Fitting a minibinder to an N-acetyltransferase

A protein surface that mixes greasy side chains with charged ones poses an awkward chemical problem. A binder can gain by covering the hydrocarbon, but any polar group it covers along the way loses its water and needs another partner. This site, on an N-acetyltransferase from Enterobacterales, was such a surface, with leucines and a tryptophan lying among acids, arginines and a lysine.

The target sequence: MESQMPEPTIRQSGEVAIEQTNELFRQANQPLVACLLSELDLEWCIAAVRNMPKERQLPWNQTGLMLRSANAFNFCFKLLDARHRPAGACICEYCPDDDVLNIEMLQNFQIQPSILDGNMLKFSLYVVVLFLLQTDGSGVRLMFPINQAVAAYYVEEHGFQDITDDASRDILYRSAAELVDWFRRDIALVDGG

The starting binder, 93 residues long: MTDEEAEELVEEVKDYVDEFFEENPNPTQEEIESLLKILFPYLDEIEDSNEKFRKKMFDIVFDVHSYYNLLEYLNSVSDDDDDDFDFDFKRFQ

Structure prediction before any mutation:
Amino acid sequence: MESQMPEPTIRQSGEVAIEQTNELFRQANQPLVACLLSELDLEWCIAAVRNMPKERQLPWNQTGLMLRSANAFNFCFKLLDARHRPAGACICEYCPDDDVLNIEMLQNFQIQPSILDGNMLKFSLYVVVLFLLQTDGSGVRLMFPINQAVAAYYVEEHGFQDITDDASRDILYRSAAELVDWFRRDIALVDGG
Amino acid sequence: MTDEEAEELVEEVKDYVDEFFEENPNPTQEEIESLLKILFPYLDEIEDSNEKFRKKMFDIVFDVHSYYNLLEYLNSVSDDDDDDFDFDFKRFQ
């Protein structure tokens, strides 16, 4: 039930990170809005993924049942485009035992005209960096990329490191320090441009 | 489901949504949420149909869901941004 805890919960930290991200988007004139993912949004995600190519279909139906029936995936958000269309969604679980945020699903719904093609990870990482700063998190793991091309994109374009024991690229990692450094440089370019 | 059945279902849902907005030109967030709860099951019902009809049904529900998201955004931004935001942009420069 709702609690009056003296320390912020993961959800409360997520709410702050979302607010900060939206202020950043507004200050940088980025036509995006981040919001926490509601149960209504989950129903839409389950339905929307079926309109995507099969190779891009993440298992929203299975994840949605887990979200509703268990207290898993404690930080989830959506990205809305300039017309407030639900263009993408991200399912995360922050692991307090090692202070790492697992990104379990990262979905661009390819709503046309697309603002998120080529940018879904970047804008999601804005949310994630601010969350890691709020929680003193140590880093991010991208869990089980859907295919080899997506995994290569994360490694080559975003500097994620394969930490899987068998080099399968099933688990890709980047530290909070590296992400914060990237974040400062990336927003300086937007601000300066 | 047959193409004829799918086409009829899409038209019924479209007519229902059009009538809703004609009768409620400025619906509340709660009213849109109630509408979406009625609409989402149709996305499952149309799933086995031809892609043309699935896309049409998706577009109808997507427009309503986008309107819900607009209302949610407007409610979250208009009153809270001065009081709740403590972002120090200089810290990251």
């Amino acid at each position: 039930m709702e609690s009056q805890m003296p320390e912020p919960t993961i959800r409360q930290s997520g709410e702050v990170a979302i607010e900060q991200t939206n202020e950043l988007f507004r200050q940088a004139n980025q036509p995006l809005v981040a919001c926490l993912l509601s149960e209504l949004d989950l129903e839409w995600c389950i339905a929307a993924v079926r309109n995507m190519p099969k190779e891009r279909q993440l298992p929203w139906n299975q994840t949605g049942l887990m979200l509703r029936s268990a207290n898993a995936f404690n930080f989830c958000f959506k990205l809305l485009d300039a017309r407030h269309r639900p263009a993408g969604a991200c399912i995360c679980e922050y692991c307090p035992d090692d202070d790492v945020l697992n990104i379990e699903m990262l979905q661009n719904f390819q709503i046309q005209p697309s603002i998120l093609d080529g940018n879904m990870l970047k804008f999601s990482l804005y949310v994630v960096v601010l969350f890691l700063l709020q929680t003193d998190g140590s880093g991010v793991r991208l869990m089980f990329p859907i295919n080899q091309a997506v995994a290569a994109y994360y490694v080559e374009e975003h500097g994620f490191q394969d930490i899987t024991d068998d080099a399968s690229r099933d688990i890709l990692y980047r530290s909070a320090a590296e992400l914060v450094d990237w974040f400062r440089r990336d927003i300086a370019l937007v601000d300066g441009g | 489901m047959t193409d004829e059945e799918a086409e009829e279902l899409v038209e019924e849902v479209k007519d229902y949504v059009d009538e809703f907005f004609e009768e409620n030109p400025n619906p509340t967030q709660e009213e849109i949420e109630s509408l979406l709860k009625i609409l989402f099951p149709y996305l499952d019902e149309i799933e086995d149909s031809n892609e043309k009809f699935r896309k049409k049904m998706f577009d109808i529900v997507f427009d309503v869901h986008s309107y819900y998201n607009l209302l949610e955004y407007l409610n979250s931004v208009s009153d809270d941004d001065d009081d709740d935001f403590d972002f120090d942009f200089k810290r990251f420069q």

Nothing was tested at the bench, so every structure and every effect on binding here is a model's prediction. The binder laid its second and third helices against the target, along with a tail rich in phenylalanine. A script chose the mutations, and each mutant was made from and compared with the working design, the best one up to that point.

F87Y added a hydroxyl to a tail phenylalanine that rested on the target's Q20 and L130. The mutant's predicted hold on the target was essentially unchanged. The pose shifted, Y87 found no lasting partner, and the binder's Y73 and F92 lost touch with the target's V33 and L133, respectively. Those contacts seemed to be replaceable, and the mutation was not kept.

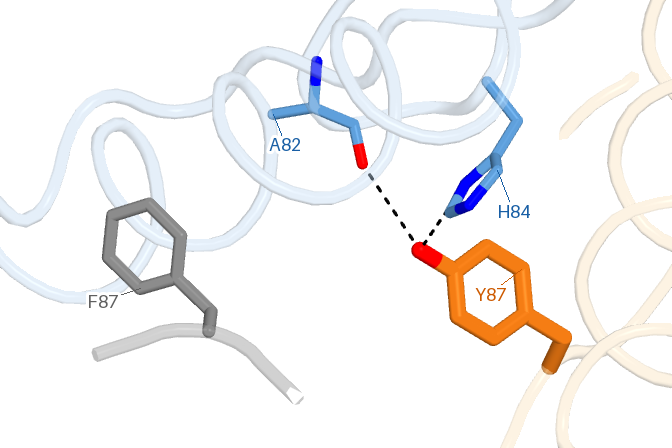
F87Y near the target's A82 and H84, with the old binder laid onto the new pose, the old side chain in gray, the new one in orange and target residues in blue. Each close-up shows one of several predicted models, with close polar atoms joined by dashes; a bond that most other predictions lack is treated as absent in the text.

N69Q lengthened an amide on the third helix that hydrogen-bonded to the target's K78 and lay against its L80. Computed binding came out about equal to that of the working design. Glutamine kept both partners and added a hydrogen bond to the target's D41. Either amide apparently suited this polar spot, and the asparagine stayed.

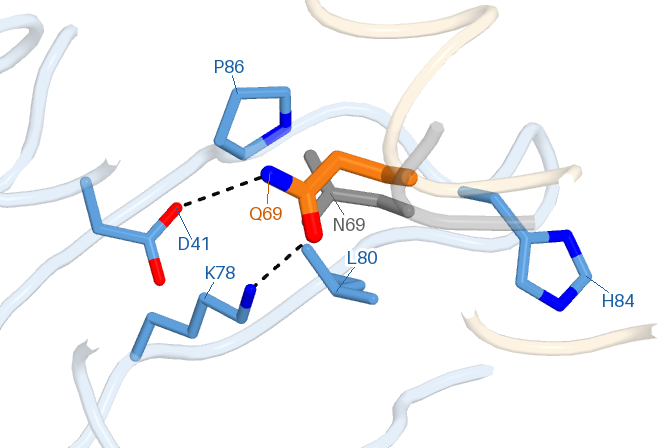
N69Q with the target's D41, K78, L80, H84 and P86.

F62Y altered a ring on the same helix that sat among the target's W44, R85, P86 and I111. The mutant was predicted to bind about as strongly as the working design. Tyrosine held the same neighbors apart from P86, suggesting that the hydroxyl made little difference. It was not adopted.

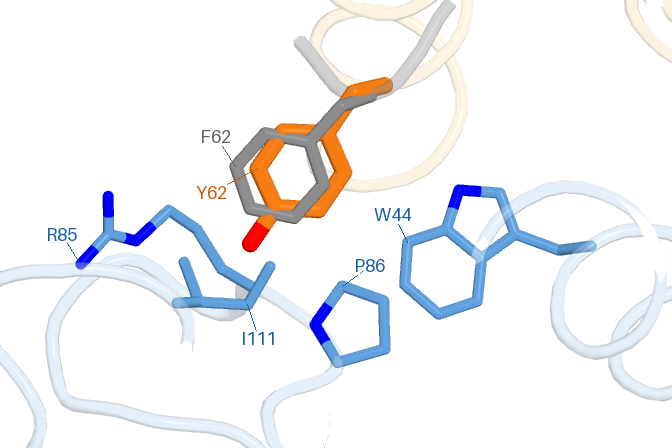
F62Y with the target's W44, R85, P86 and I111.

D84K reversed a charge in the binder's acidic tail, at a residue with no regular contact with the target. Following the mutation, modelled binding was practically unaltered. The lysine found no partner either, though the binder's F87 traded the target's Q20 for I187. The charge probably faced water, where its sign mattered little, and D84 remained.

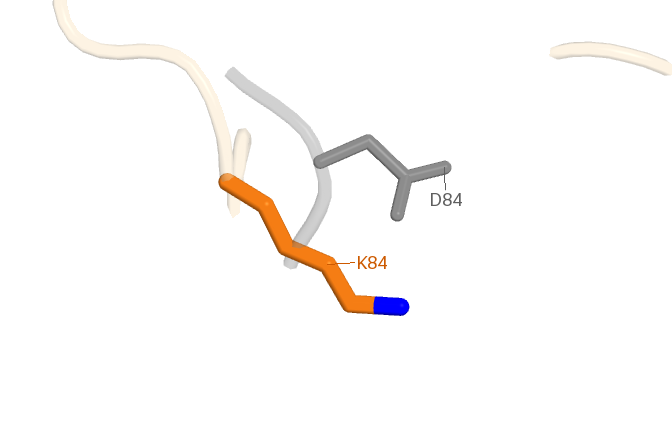
D84K, with the old binder laid onto the new pose and no target residue close enough to draw.

E72I replaced a third-helix glutamate that formed a salt bridge with the target's K78 but also sat near its negatively charged D41. Introducing isoleucine left the predicted affinity about where it was. I72 made no stable contact, so an attraction and a repulsion had disappeared together and may have cancelled out. The working design kept its glutamate.

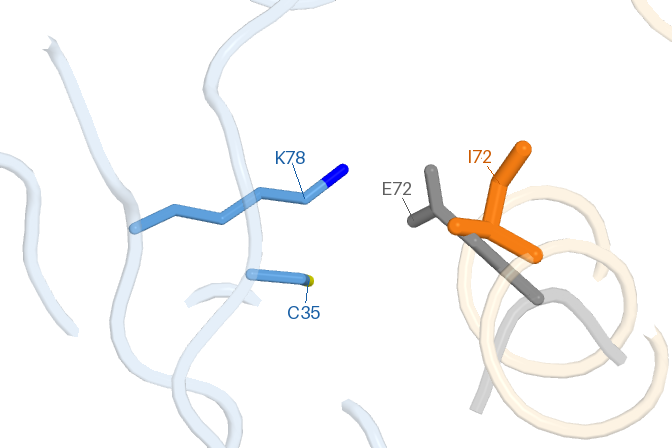
E72I with the target's C35 and K78.

Y42K put a lysine on the second helix in place of a tyrosine that had no consistent contact with the target. Versus the working design, this mutant was predicted to be a far stronger binder. K42 did not engage the target either, but the contacts around it changed. The target's R50 swapped its salt bridge from the binder's E47 to D48, the binder's R54 settled against R50 despite their like charges, and the binder's L43 left the target's A47. The effect was presumably indirect, perhaps through how the helices sat together, though the contacts did not explain its size. Y42K became the working design.

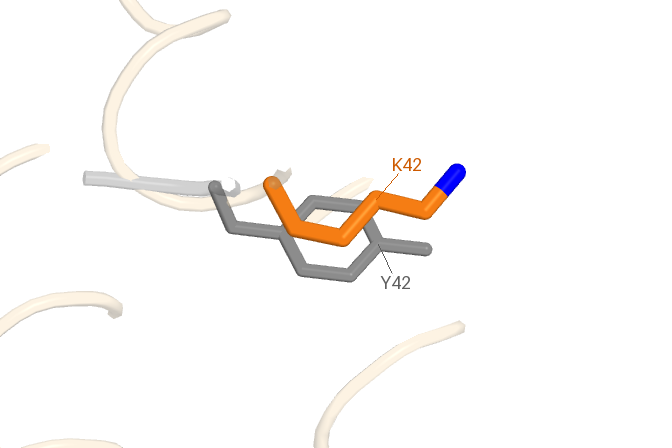
Y42K, with no target residue close enough to draw.

N69M removed an amide that, in the new working design, hydrogen-bonded to the target's K78 and to the backbone of its H84, while touching L80 and H84. The mutant's computed hold on the target was far weaker. Methionine lay against the target's K78, L80 and P86 but made neither hydrogen bond, and the binder's H65 and F92 lost the target's P86 and L130, respectively. Since glutamine had been tolerated earlier, the position probably needed hydrogen bonding more than an exact length. The mutation was dropped.

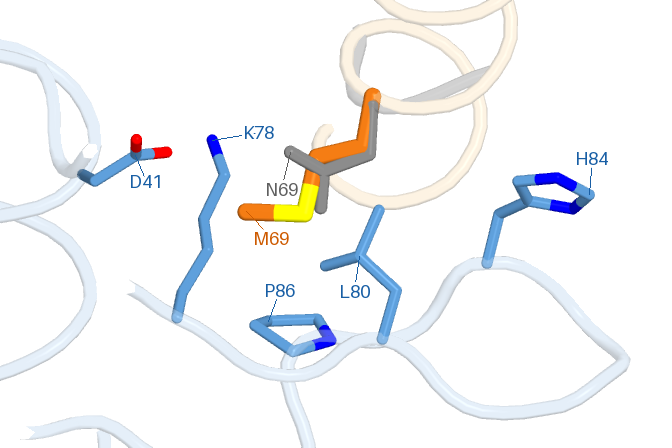
N69M with the target's D41, K78, L80, H84 and P86.

Y68W enlarged a third-helix residue that hydrogen-bonded to the target's S38 and leaned on its L40. Predicted binding came out weaker than for the working design. Tryptophan still reached L40, but the bond to S38 was gone, as was the contact between the binder's N69 and the target's H84. Tyrosine probably fitted better because it offered a ring to the leucine and a hydroxyl to the serine, and it was retained.

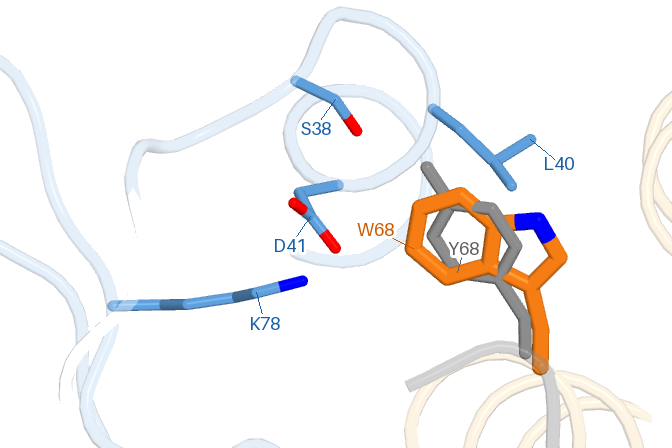
Y68W with the target's S38, L40, D41 and K78.

E33Q neutralized a second-helix glutamate that also lay against the target's L40. The mutant was expected to bind less strongly than the working design. Glutamine only grazed L40, and the binder's N69 and F92 lost contact with the target's H84 and L130, respectively. No salt bridge to the target had been broken, so a small change in how the helix was seated may have been responsible. E33 stayed.

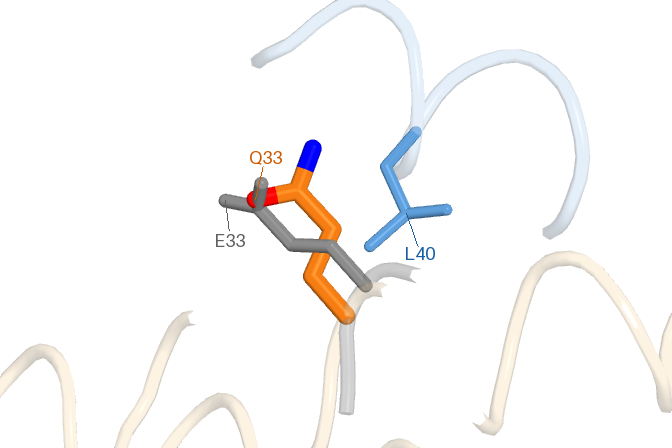
E33Q with the target's L40.

Q93Y changed the binder's C-terminal residue, which only brushed the target's R184. Following the mutation, modelled binding was reduced. Yet tyrosine lay against the target's I187 and A188 and hydrogen-bonded to their backbone. The binder's F87 and F89 gained contacts too, while its F92 lost the target's L130. That loss may have mattered, but the contacts gave no clear reason for the result. The mutation was set aside.

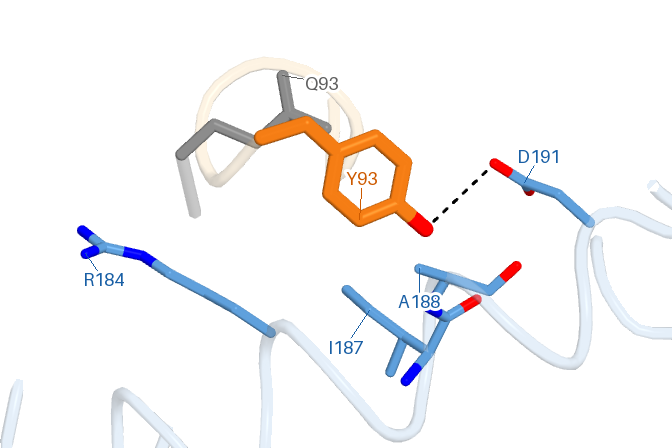
Q93Y with the target's R184, I187, A188 and D191.

F85W enlarged a tail ring that lay along the target's E19 and E23. Introducing tryptophan decreased the predicted affinity. W85 made only glancing contact with E19, and the binder's F89 came away from the target's I187. The bulkier ring probably could not settle in the same place, and phenylalanine was kept.

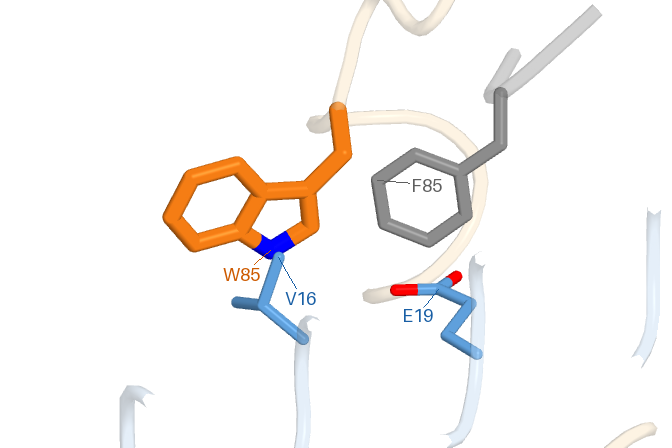
F85W near the target's V16 and E19, with the old binder laid onto the new pose.

F62D put a small acid in place of the ring that sat among the target's W44, R85, P86 and I111. Versus the working design, the mutant was computed to be a far stronger binder. Aspartate gave up that packing and instead hydrogen-bonded to W44, while the binder's F58 and Y73 lost the target's N51 and H84, respectively. Tryptophan has a ring NH that can donate a hydrogen bond, and a compact acceptor plausibly served it better than another aromatic ring did. The nearby positive charge of the target's R85 may have helped, although no salt bridge appeared. The working design now carried Y42K+F62D.

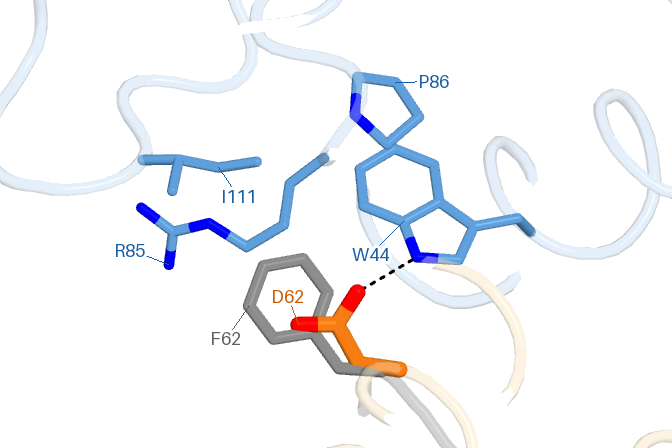
F62D with the target's W44, R85, P86 and I111.

L36Y placed a large ring on the second helix, where leucine had met the target's L40. The mutant's predicted hold on the target was far weaker. Tyrosine touched the target's L40 and E43 and hydrogen-bonded to the backbone of L40 and W44, but the binder's neighboring F40 lost its contacts with those last two residues. The newcomer seemed to have crowded out a well-placed ring, which a regained salt bridge from the binder's E47 to the target's R50 did not make up for. L36 was retained.

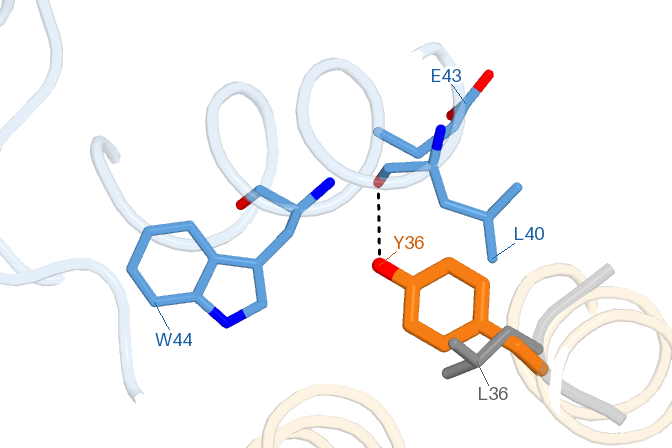
L36Y with the target's L40, E43 and W44.

D62Y restored an aromatic ring where aspartate hydrogen-bonded to the target's W44. Computed binding came out far weaker than for the working design. Tyrosine nestled among the target's W44, R85, P86 and I111, but the bond to W44 vanished, along with the one from the binder's Y68 to the target's S38. This agreed with the earlier mutants, in which the two rings were roughly equivalent and aspartate did much better, probably thanks to its size and hydrogen bond. D62 stayed.

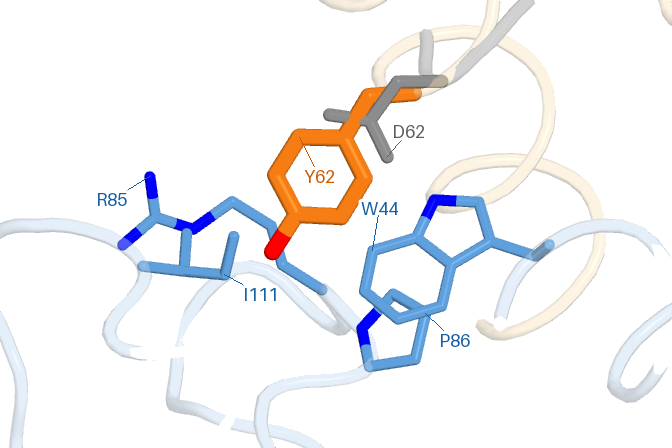
D62Y with the target's W44, R85, P86 and I111.

K55Q took the charge off a third-helix residue that had no persistent partner on the target. The mutant was predicted to bind about as strongly as the working design. Glutamine just reached the target's N51, and the binder's F89 picked up the target's E23. The position was probably too peripheral to matter, and the mutation was not carried forward.

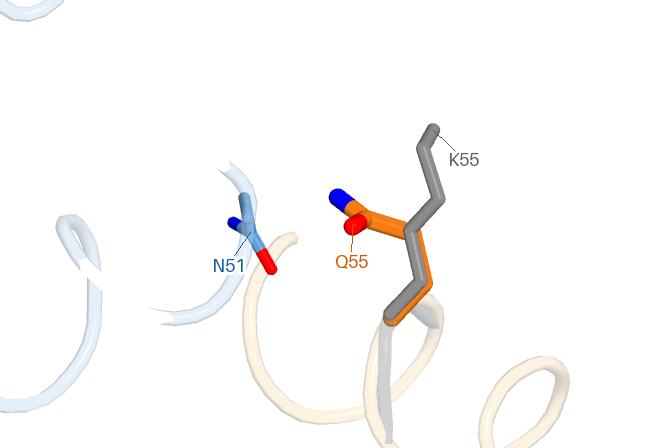
K55Q with the target's N51.

The best design overall was Y42K+F62D, which had a confidently modelled interface and was predicted to bind far more strongly than the starting binder.

Its sequence: MTDEEAEELVEEVKDYVDEFFEENPNPTQEEIESLLKILFPKLDEIEDSNEKFRKKMFDIVDDVHSYYNLLEYLNSVSDDDDDDFDFDFKRFQ

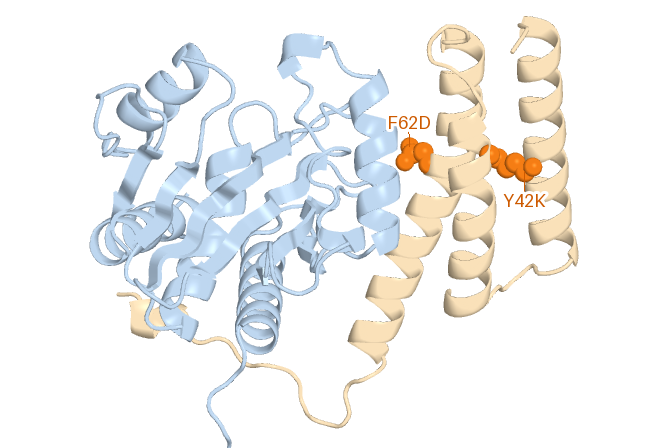
The whole final complex, with the target in pale blue, the binder in pale orange and the side chains that differ from the start as orange spheres.

The predictions favored a binder that covered the target's L40 and W44 while satisfying the polar groups around them. On the binder's second helix, that meant glutamate at 33 and a modestly sized leucine at 36, leaving room for F40. On the third, it meant a small acid at 62 to hydrogen-bond with the target's W44, tyrosine at 68 for its S38 and L40, and an amide at 69 for its K78. Lysine was strongly preferred to tyrosine at binder position 42, even without touching the target.

Other binder residues contributed to the modelled interface but were never mutated: F58 and H65 against the target's W44, D48 paired with its R50, and F89 and F92 on the patch formed by its L24, L130, L133 and F183. Binder positions 55, 72, 84 and 87 tolerated the substitutions tried. The predictions argued against an aromatic ring at 62, methionine at 69, and larger side chains at 36, 68, 85 and 93, even where the extra bulk brought new contacts.